Scientist: The target is the bacterial hydrogenase maturation factor HypA: MHEYAVTKGLIAIAVEEARKAGASKITLIRLVIGDLSTVIDESVQMYFDMLSEGTVAHGSKLEFRRVSARFHCKDCGIEFEKPKIGFDCPKCGKMGMLTDSGKEFYIESMEIE

The starting antibody Fv, numbered sequentially along each chain, is: VH: QVQLVQSGAEVKKPGSSVKVSCKASGGSISRFIISWVRQAPGQGLEWMGWIFAVFGSTNYAQKFQGRVIITADESSNTAYMELNSLKSEDTAVYYCAKMPSFLLSPSTLRLVLVMDIWGQGTMVTVSS VL: DIVLTQTPLSLPVSLGDQASISCRSSQSLVDSDGNTYLHWYLQKPGQSPKLLIYKASNRDSGVPDRFSGSGSGTDFTLKISRVEAEDLGVYFCSQTLQIRSITFGAGTKLELK

Backbone model:
Amino acid sequence: MHEYAVTKGLIAIAVEEARKAGASKITLIRLVIGDLSTVIDESVQMYFDMLSEGTVAHGSKLEFRRVSARFHCKDCGIEFEKPKIGFDCPKCGKMGMLTDSGKEFYIESMEIE
Amino acid sequence: QVQLVQSGAEVKKPGSSVKVSCKASGGSISRFIISWVRQAPGQGLEWMGWIFAVFGSTNYAQKFQGRVIITADESSNTAYMELNSLKSEDTAVYYCAKMPSFLLSPSTLRLVLVMDIWGQGTMVTVSS
Amino acid sequence: DIVLTQTPLSLPVSLGDQASISCRSSQSLVDSDGNTYLHWYLQKPGQSPKLLIYKASNRDSGVPDRFSGSGSGTDFTLKISRVEAEDLGVYFCSQTLQIRSITFGAGTKLELK
Repeated sequence: MHEYAVTKGLIAIAVEEARKAGASKITLIRLVIGDLSTVIDESVQMYFDMLSEGTVAHGSKLEFRRVSARFHCKDCGIEFEKPKIGFDCPKCGKMGMLTDSGKEFYIESMEIE
Repeated sequence: QVQLVQSGAEVKKPGSSVKVSCKASGGSISRFIISWVRQAPGQGLEWMGWIFAVFGSTNYAQKFQGRVIITADESSNTAYMELNSLKSEDTAVYYCAKMPSFLLSPSTLRLVLVMDIWGQGTMVTVSS
Repeated sequence: DIVLTQTPLSLPVSLGDQASISCRSSQSLVDSDGNTYLHWYLQKPGQSPKLLIYKASNRDSGVPDRFSGSGSGTDFTLKISRVEAEDLGVYFCSQTLQIRSITFGAGTKLELK
């Protein structure tokens, strides 16, 4: 359900931008998906195949690039990937703060004809 | 075509808050990053923050962290910027602007984080 | 934050002159993808800013070819081959290499002598 709405929006954006560019077909869509987005590549692919039928996006290859969640330590200033347990800075041991990294879901680029 | 129309000018007292609206047409605001930029009289442009509405993600310039709240309402296709604890130096024109733009080169449409569509601006005057 | 320094701050011209505006960045604006995240905006009197040049050298749709952008790394130039009346206003460079900390140059006012 969540992936349905997201994929529907993805196709709408892709089709509109390709139309503005005068394209007859989209051949590849490169997606950036953050690890915290809860979006599953296979679900996006399944909904894409179903919802893109009859559009210039139909038959496009999807490429998925995952982005790790990253945290910021206020005390030492480093960024670090989410540890398995907790949110503690690996350098100083104090609690890290979540950045916006890892929540991404967007089209990075499209190949068109 | 996407267009951004902002709410009208406001006069505010120091210590109060202002909430400026930015209504989109020709596209769903949930698919944009809406950026807010201000310009004090006779001064340059100062980025305040942005919202990526579909994910509820915001980023604020450090200068405004704790005073600015940027929100979006998909049902009204409108973004909002609220600036709290106003001071006289907050007197400025406040712009919203749409990011990103898909730009073609040569057969690749690539997402570029530029402010390609701007609202008309909202004058906020803070006077005692 | 990345500091952008524009020179000159004021550029008086006669119509038909060539104009050249400089923007220098405190650090390289070239990302690992090879792209340069420096953009130019024009703000005409009483108007909102408008995009002119993106990624250092690419004209936005509808921008006349008398505008050209060049440079890479830290030093960038916007040139106008023959200034027309509609070109008067304030030119800003901007960087989006740091999308979480977007910055602008102070502006260069192109004005009649």

Colleague: All structures and binding outcomes here are predictions, with no measured affinities behind them.

Scientist: True or false: changing heavy-chain phenylalanine 102 to arginine would favor binding.

Colleague: False; predicted binding weakens. In CDR-H3, Phe102 lies against the target's Ile13, Glu17, Ile107 and Met110. That mostly greasy patch probably suits a ring better than a charge, though the variant cannot be placed reliably.

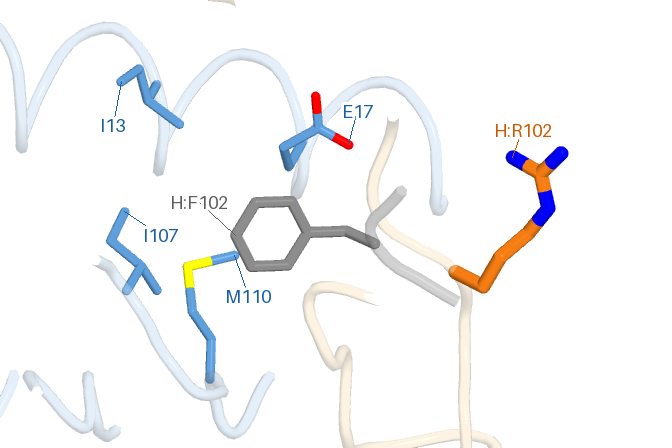
Heavy-chain phenylalanine 102 to arginine, with the old side chain gray, the new one orange, and target Ile13, Glu17, Ile107 and Met110 blue. Each close-up shows one of several predicted models, with close polar atoms joined by dashes; a bond that most other predictions lack is treated as absent in the text.

Scientist: Rank heavy-chain phenylalanine 55 to glutamate against the incumbent, our best design so far.

Colleague: The incumbent is predicted to bind far more strongly. Its CDR-H2 Phe55 rests on target Phe105. The variant has no dependable pose, but burying a carboxylate there would presumably be costly.

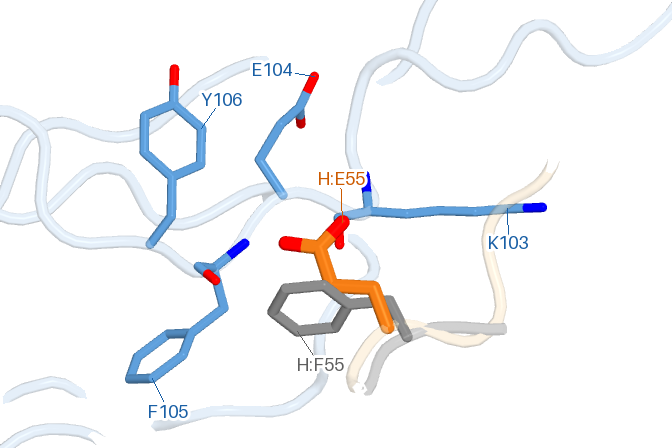
Heavy-chain phenylalanine 55 to glutamate, overlaid on the earlier pose beside target Phe105 and Tyr106.

Scientist: Tell me whether heavy-chain phenylalanine 102 to valine affects binding.

Colleague: It seems to: predicted binding falls sharply, and the pose becomes uncertain. Valine is hydrophobic, but probably too short to span the target's helix at Ile13 and strand at Met110.

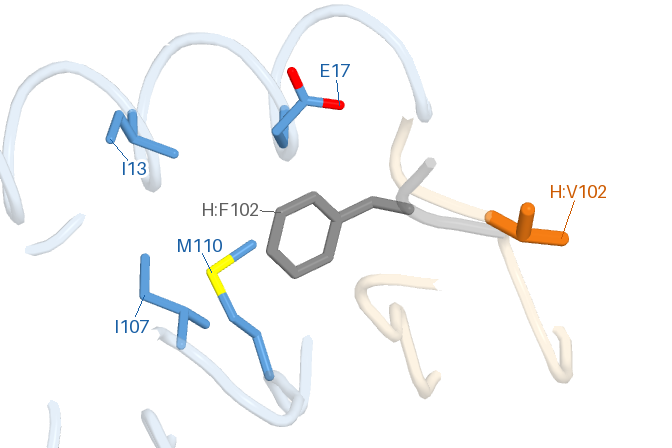
Heavy-chain phenylalanine 102 to valine, near target Ile13, Glu17, Ile107 and Met110.

Scientist: How does heavy-chain leucine 111 to glutamate affect the thermodynamic favorability of binding?

Colleague: It drops steeply in the prediction. CDR-H3 Leu111 covers target Tyr106 and pairs backbones with target Glu108. No convincing pose emerges; plausibly, glutamate gives up nonpolar contact while crowding another acid.

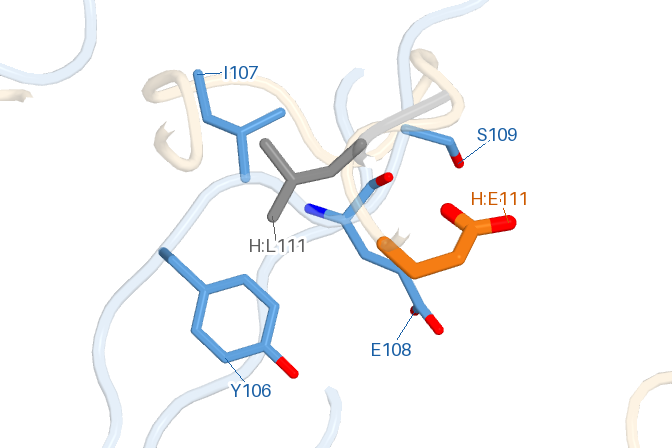
Heavy-chain leucine 111 to glutamate, overlaid on the earlier pose beside target Tyr106 and Glu108.

Scientist: Is heavy-chain leucine 109 to lysine something I'd regret ordering?

Colleague: Probably; modelled binding is much worse. CDR-H3 Leu109 nestles among the target's Glu17, Ala21, Met110 and Ile112, with a backbone hydrogen bond to Met110. The variant's placement is unresolved, but this hollow likely disfavors charge despite the nearby acid.

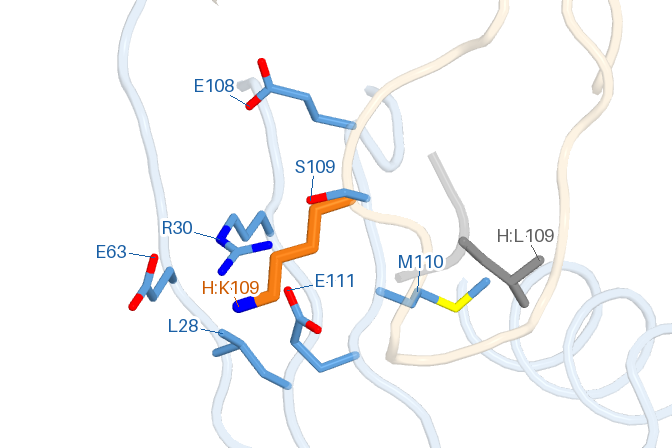
Heavy-chain leucine 109 to lysine, overlaid on the earlier pose near target Glu108, Met110 and Glu111.

Scientist: True or false: heavy-chain serine 57 to glycine would favor binding.

Colleague: True, as predicted, and it becomes the incumbent. CDR-H2 Ser57 only grazes target Lys103, and glycine grazes Lys103 and Phe105. The pose shifts, however: heavy-chain Trp50 and light-chain Ile99 meet target Tyr106, and heavy-chain Tyr60 meets target Asp100, while heavy-chain Arg31 leaves target Ile13. Glycine's small size or flexibility may allow this reseating.

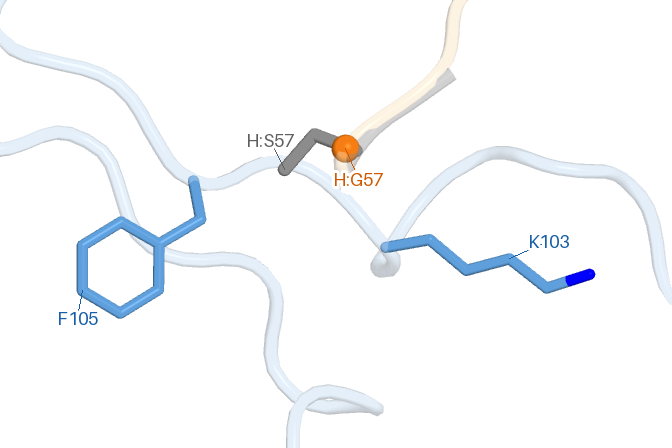
Heavy-chain serine 57 to glycine, with the old binder overlaid on the new pose near target Lys103 and Phe105.

Scientist: Rank heavy-chain threonine 108 to isoleucine, plus valine 112 to isoleucine, against the incumbent.

Colleague: Their predicted binding looks equivalent, so the incumbent stays. In CDR-H3, Thr108 hydrogen-bonds to target Glu111, whereas isoleucine merely brushes that strand. Heavy-chain position 112 makes no lasting contact either way. The hydrogen bond seems dispensable, perhaps because water can replace it.

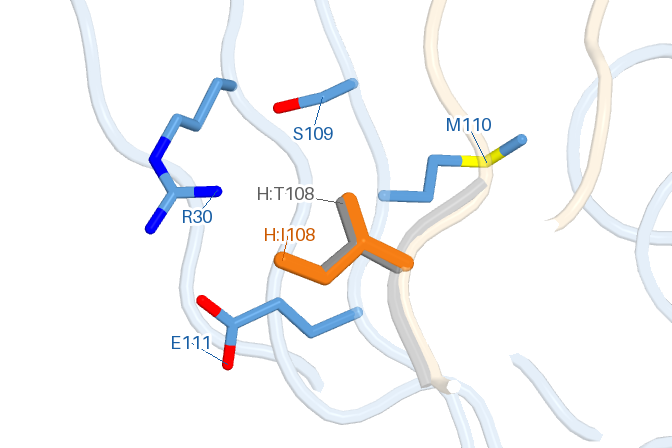
Heavy-chain threonine 108 to isoleucine, beside target Ser109, Met110 and Glu111.

Scientist: Tell me whether heavy-chain phenylalanine 55 to isoleucine, with arginine 110 to serine, affects binding.

Colleague: It seems to: computed binding weakens. The incumbent's Phe55 now reaches the target's Val6, Leu10, Ile13, Phe105, Tyr106 and Ile107; isoleucine keeps only Phe105. Heavy-chain position 110 just skims the target before and after. Losing the ring is the likelier cause, though the edits aren't separated.

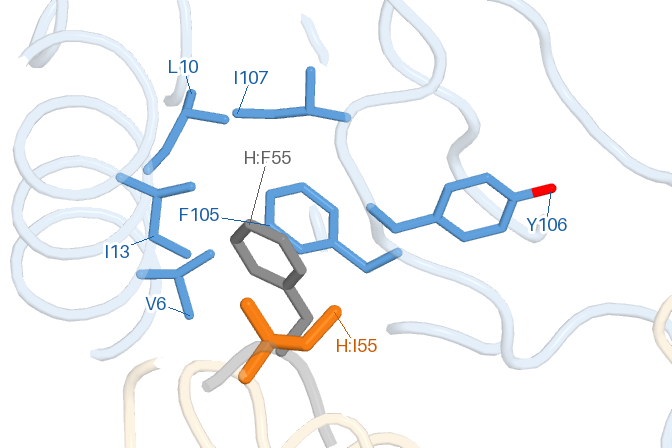
Heavy-chain phenylalanine 55 to isoleucine, amid target Val6, Leu10, Ile13, Phe105, Tyr106 and Ile107.

Scientist: What do heavy-chain glycine 57 to threonine and phenylalanine 102 to histidine do to binding's favorability?

Colleague: It is predicted to plunge, with no trustworthy pose. Threonine adds bulk near target Lys103 and Phe105, while histidine offers target Ile107 and Met110 a smaller, more polar ring. Either could be responsible.

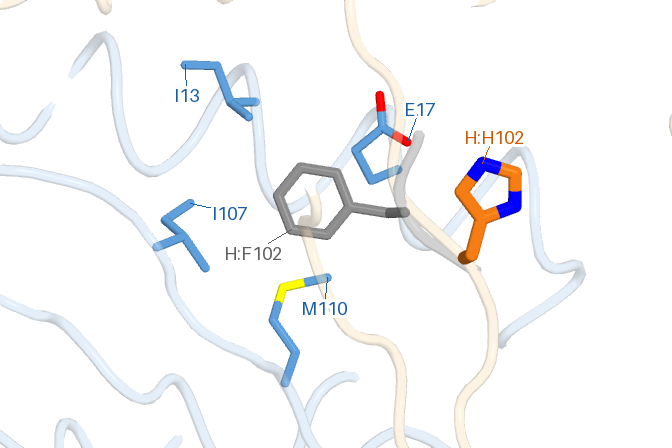
Heavy-chain phenylalanine 102 to histidine, near target Ile13, Glu17, Ile107 and Met110.

Scientist: Would I regret ordering heavy-chain phenylalanine 102 to isoleucine?

Colleague: Probably; expected binding is far weaker, and the pose is unsettled. As with valine, a branched side chain seems unable to replace the flat ring against target Glu17, Ile107 and Met110.

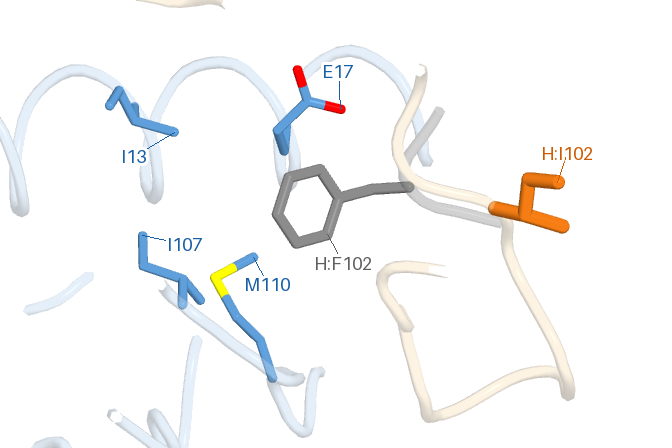
Heavy-chain phenylalanine 102 to isoleucine, near target Ile13, Glu17, Ile107 and Met110.

Scientist: True or false: heavy-chain phenylalanine 102 to tyrosine, with serine 107 to threonine, would favor binding.

Colleague: True in the prediction, and both edits carry forward. Tyrosine keeps the ring's contacts and adds a hydrogen bond to the backbone of target Ile107. CDR-H3 Thr107 retains serine's backbone bond with target Ile112, while light-chain Arg100 loses its links to target Ser101 and Glu104. The added hydroxyl is an appealing explanation, but this step cannot divide the credit.

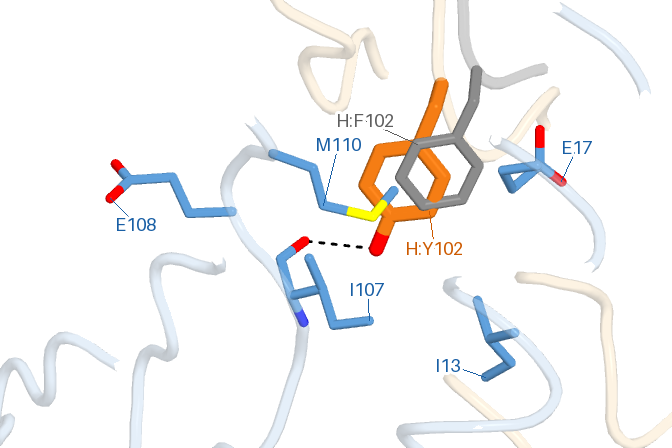
Heavy-chain phenylalanine 102 to tyrosine, beside target Glu17, Ile107 and Met110.

Scientist: Which binds more strongly, the incumbent or heavy-chain asparagine 59 to aspartate with threonine 107 to serine?

Colleague: The incumbent, by a wide predicted margin. CDR-H2 Asn59 lightly touches target Asp100, whereas aspartate sits near the like-charged target Glu104. Serine keeps the backbone bond to target Ile112, and light-chain Arg100 regains its salt bridge. Repulsion is my suspicion, though the reversion may contribute.

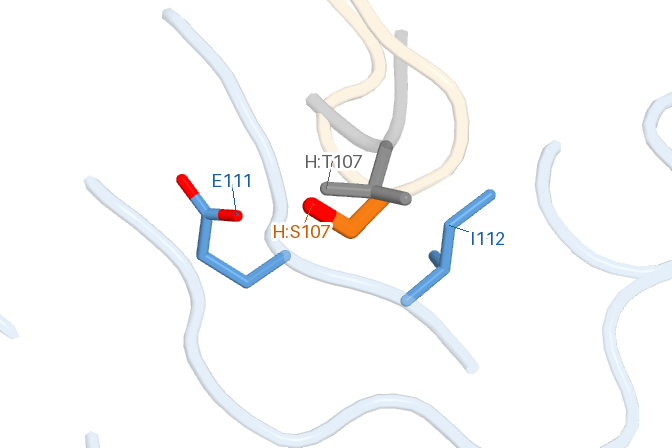
Heavy-chain threonine 107 to serine, beside target Glu111 and Ile112.

Scientist: Tell me whether heavy-chain tyrosine 102 to glutamate, with leucine 109 to aspartate, affects binding.

Colleague: It seems to: predicted binding weakens greatly, leaving no credible pose. Both original residues lean on target Met110 and Glu17, so the acids probably sacrifice packing and add repulsion. Their separate shares are unknown.

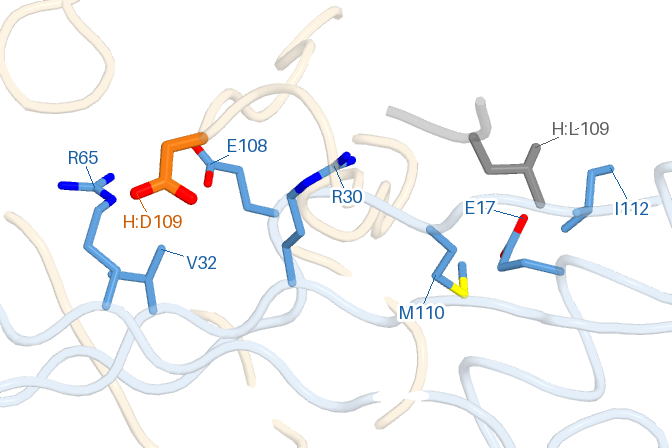
Heavy-chain leucine 109 to aspartate, overlaid on the earlier pose near target Glu17, Met110 and Ile112.

Scientist: How is the favorability of binding affected by heavy-chain leucine 104 to aspartate?

Colleague: The computed favorability goes far down. CDR-H3 Leu104 presses against target Ile112, and aspartate holds no stable contact. Heavy-chain Arg110 also approaches target Arg30, another positive charge. Even this small hydrophobic contact appears to matter.

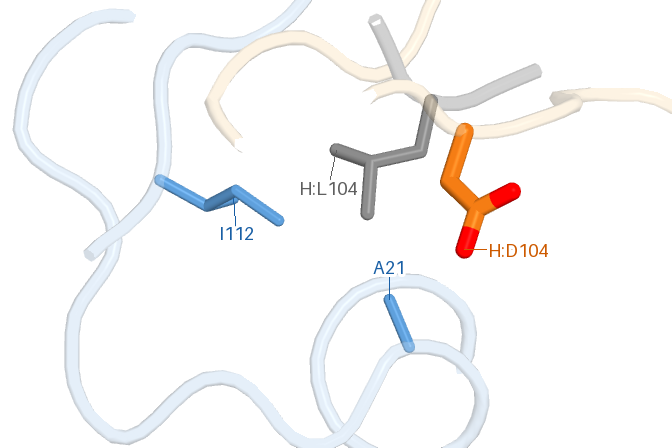
Heavy-chain leucine 104 to aspartate, near target Ala21 and Ile112.

Scientist: Is heavy-chain phenylalanine 52 to tyrosine an order I'd regret?

Colleague: Not really; predicted binding is about unchanged, and the incumbent remains. Either ring at this CDR-H2 position contacts target Ile13 and Tyr106. The hydroxyl finds no evident partner, which may explain the tie.

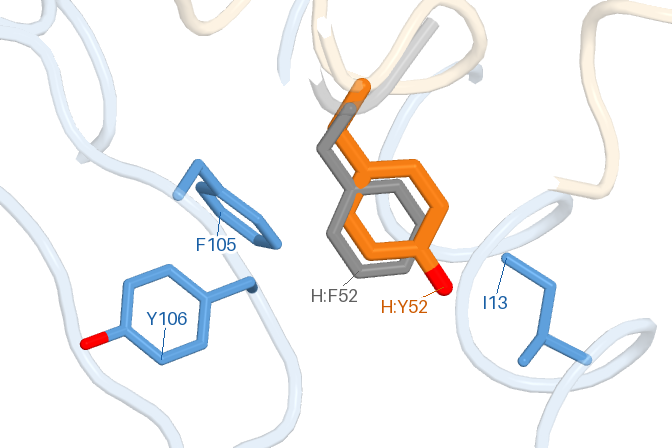
Heavy-chain phenylalanine 52 to tyrosine, beside target Ile13, Phe105 and Tyr106.

Scientist: True or false: heavy-chain glycine 56 to glutamate would favor binding.

Colleague: True, by prediction, making it the incumbent. Neither residue at this CDR-H2 position holds onto the target, so direct contacts don't explain it. Elsewhere, heavy-chain Thr58 pairs backbones with target Lys103, heavy-chain Phe55 gains target Ile107, and light-chain Arg100 bridges to target Glu104, while heavy-chain Leu111 loses packing against target Glu108. The loop may settle differently.

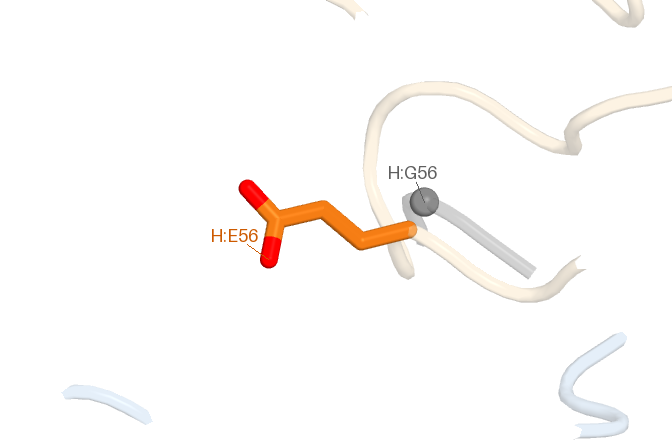
Heavy-chain glycine 56 to glutamate, with no target residue near enough to draw.

Scientist: Which design comes out best overall?

Colleague: The one carrying heavy-chain Glu56, Gly57, Tyr102 and Thr107: VH: QVQLVQSGAEVKKPGSSVKVSCKASGGSISRFIISWVRQAPGQGLEWMGWIFAVFEGTNYAQKFQGRVIITADESSNTAYMELNSLKSEDTAVYYCAKMPSYLLSPTTLRLVLVMDIWGQGTMVTVSS VL: DIVLTQTPLSLPVSLGDQASISCRSSQSLVDSDGNTYLHWYLQKPGQSPKLLIYKASNRDSGVPDRFSGSGSGTDFTLKISRVEAEDLGVYFCSQTLQIRSITFGAGTKLELK

Its predicted binding is far better than the starting design's, with moderate confidence in the interface.

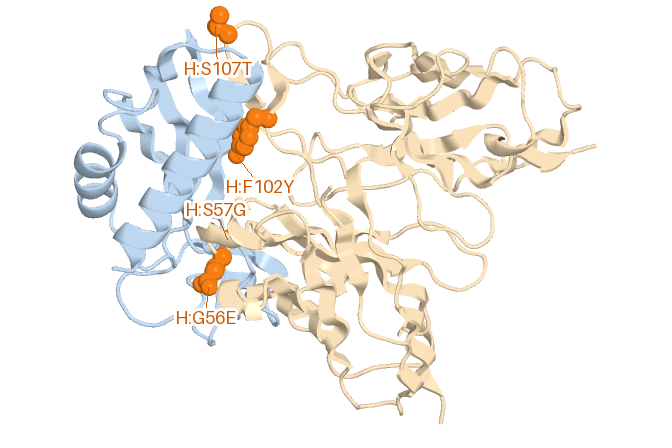
The final complex, with the target pale blue, the binder pale orange, and changed side chains as orange spheres.

Scientist: So what does HypA want from a binder?

Colleague: The predictions favor nonpolar coverage between its helix and strand, with backbone pairing along the strand's edge at Glu108, Met110 and Ile112. On the heavy chain, they favor a large aromatic ring at 102, phenylalanine at 55, either phenylalanine or tyrosine at 52, and leucines at 104, 109 and 111. Glutamate at 56 and glycine at 57 seem to help indirectly, while 108 appears tolerant.

They disfavor charges at 55, 102, 104, 109 and 111, branched aliphatic replacements for the ring at 102 and probably 55, and possibly an acid at 59, near the target's Glu104.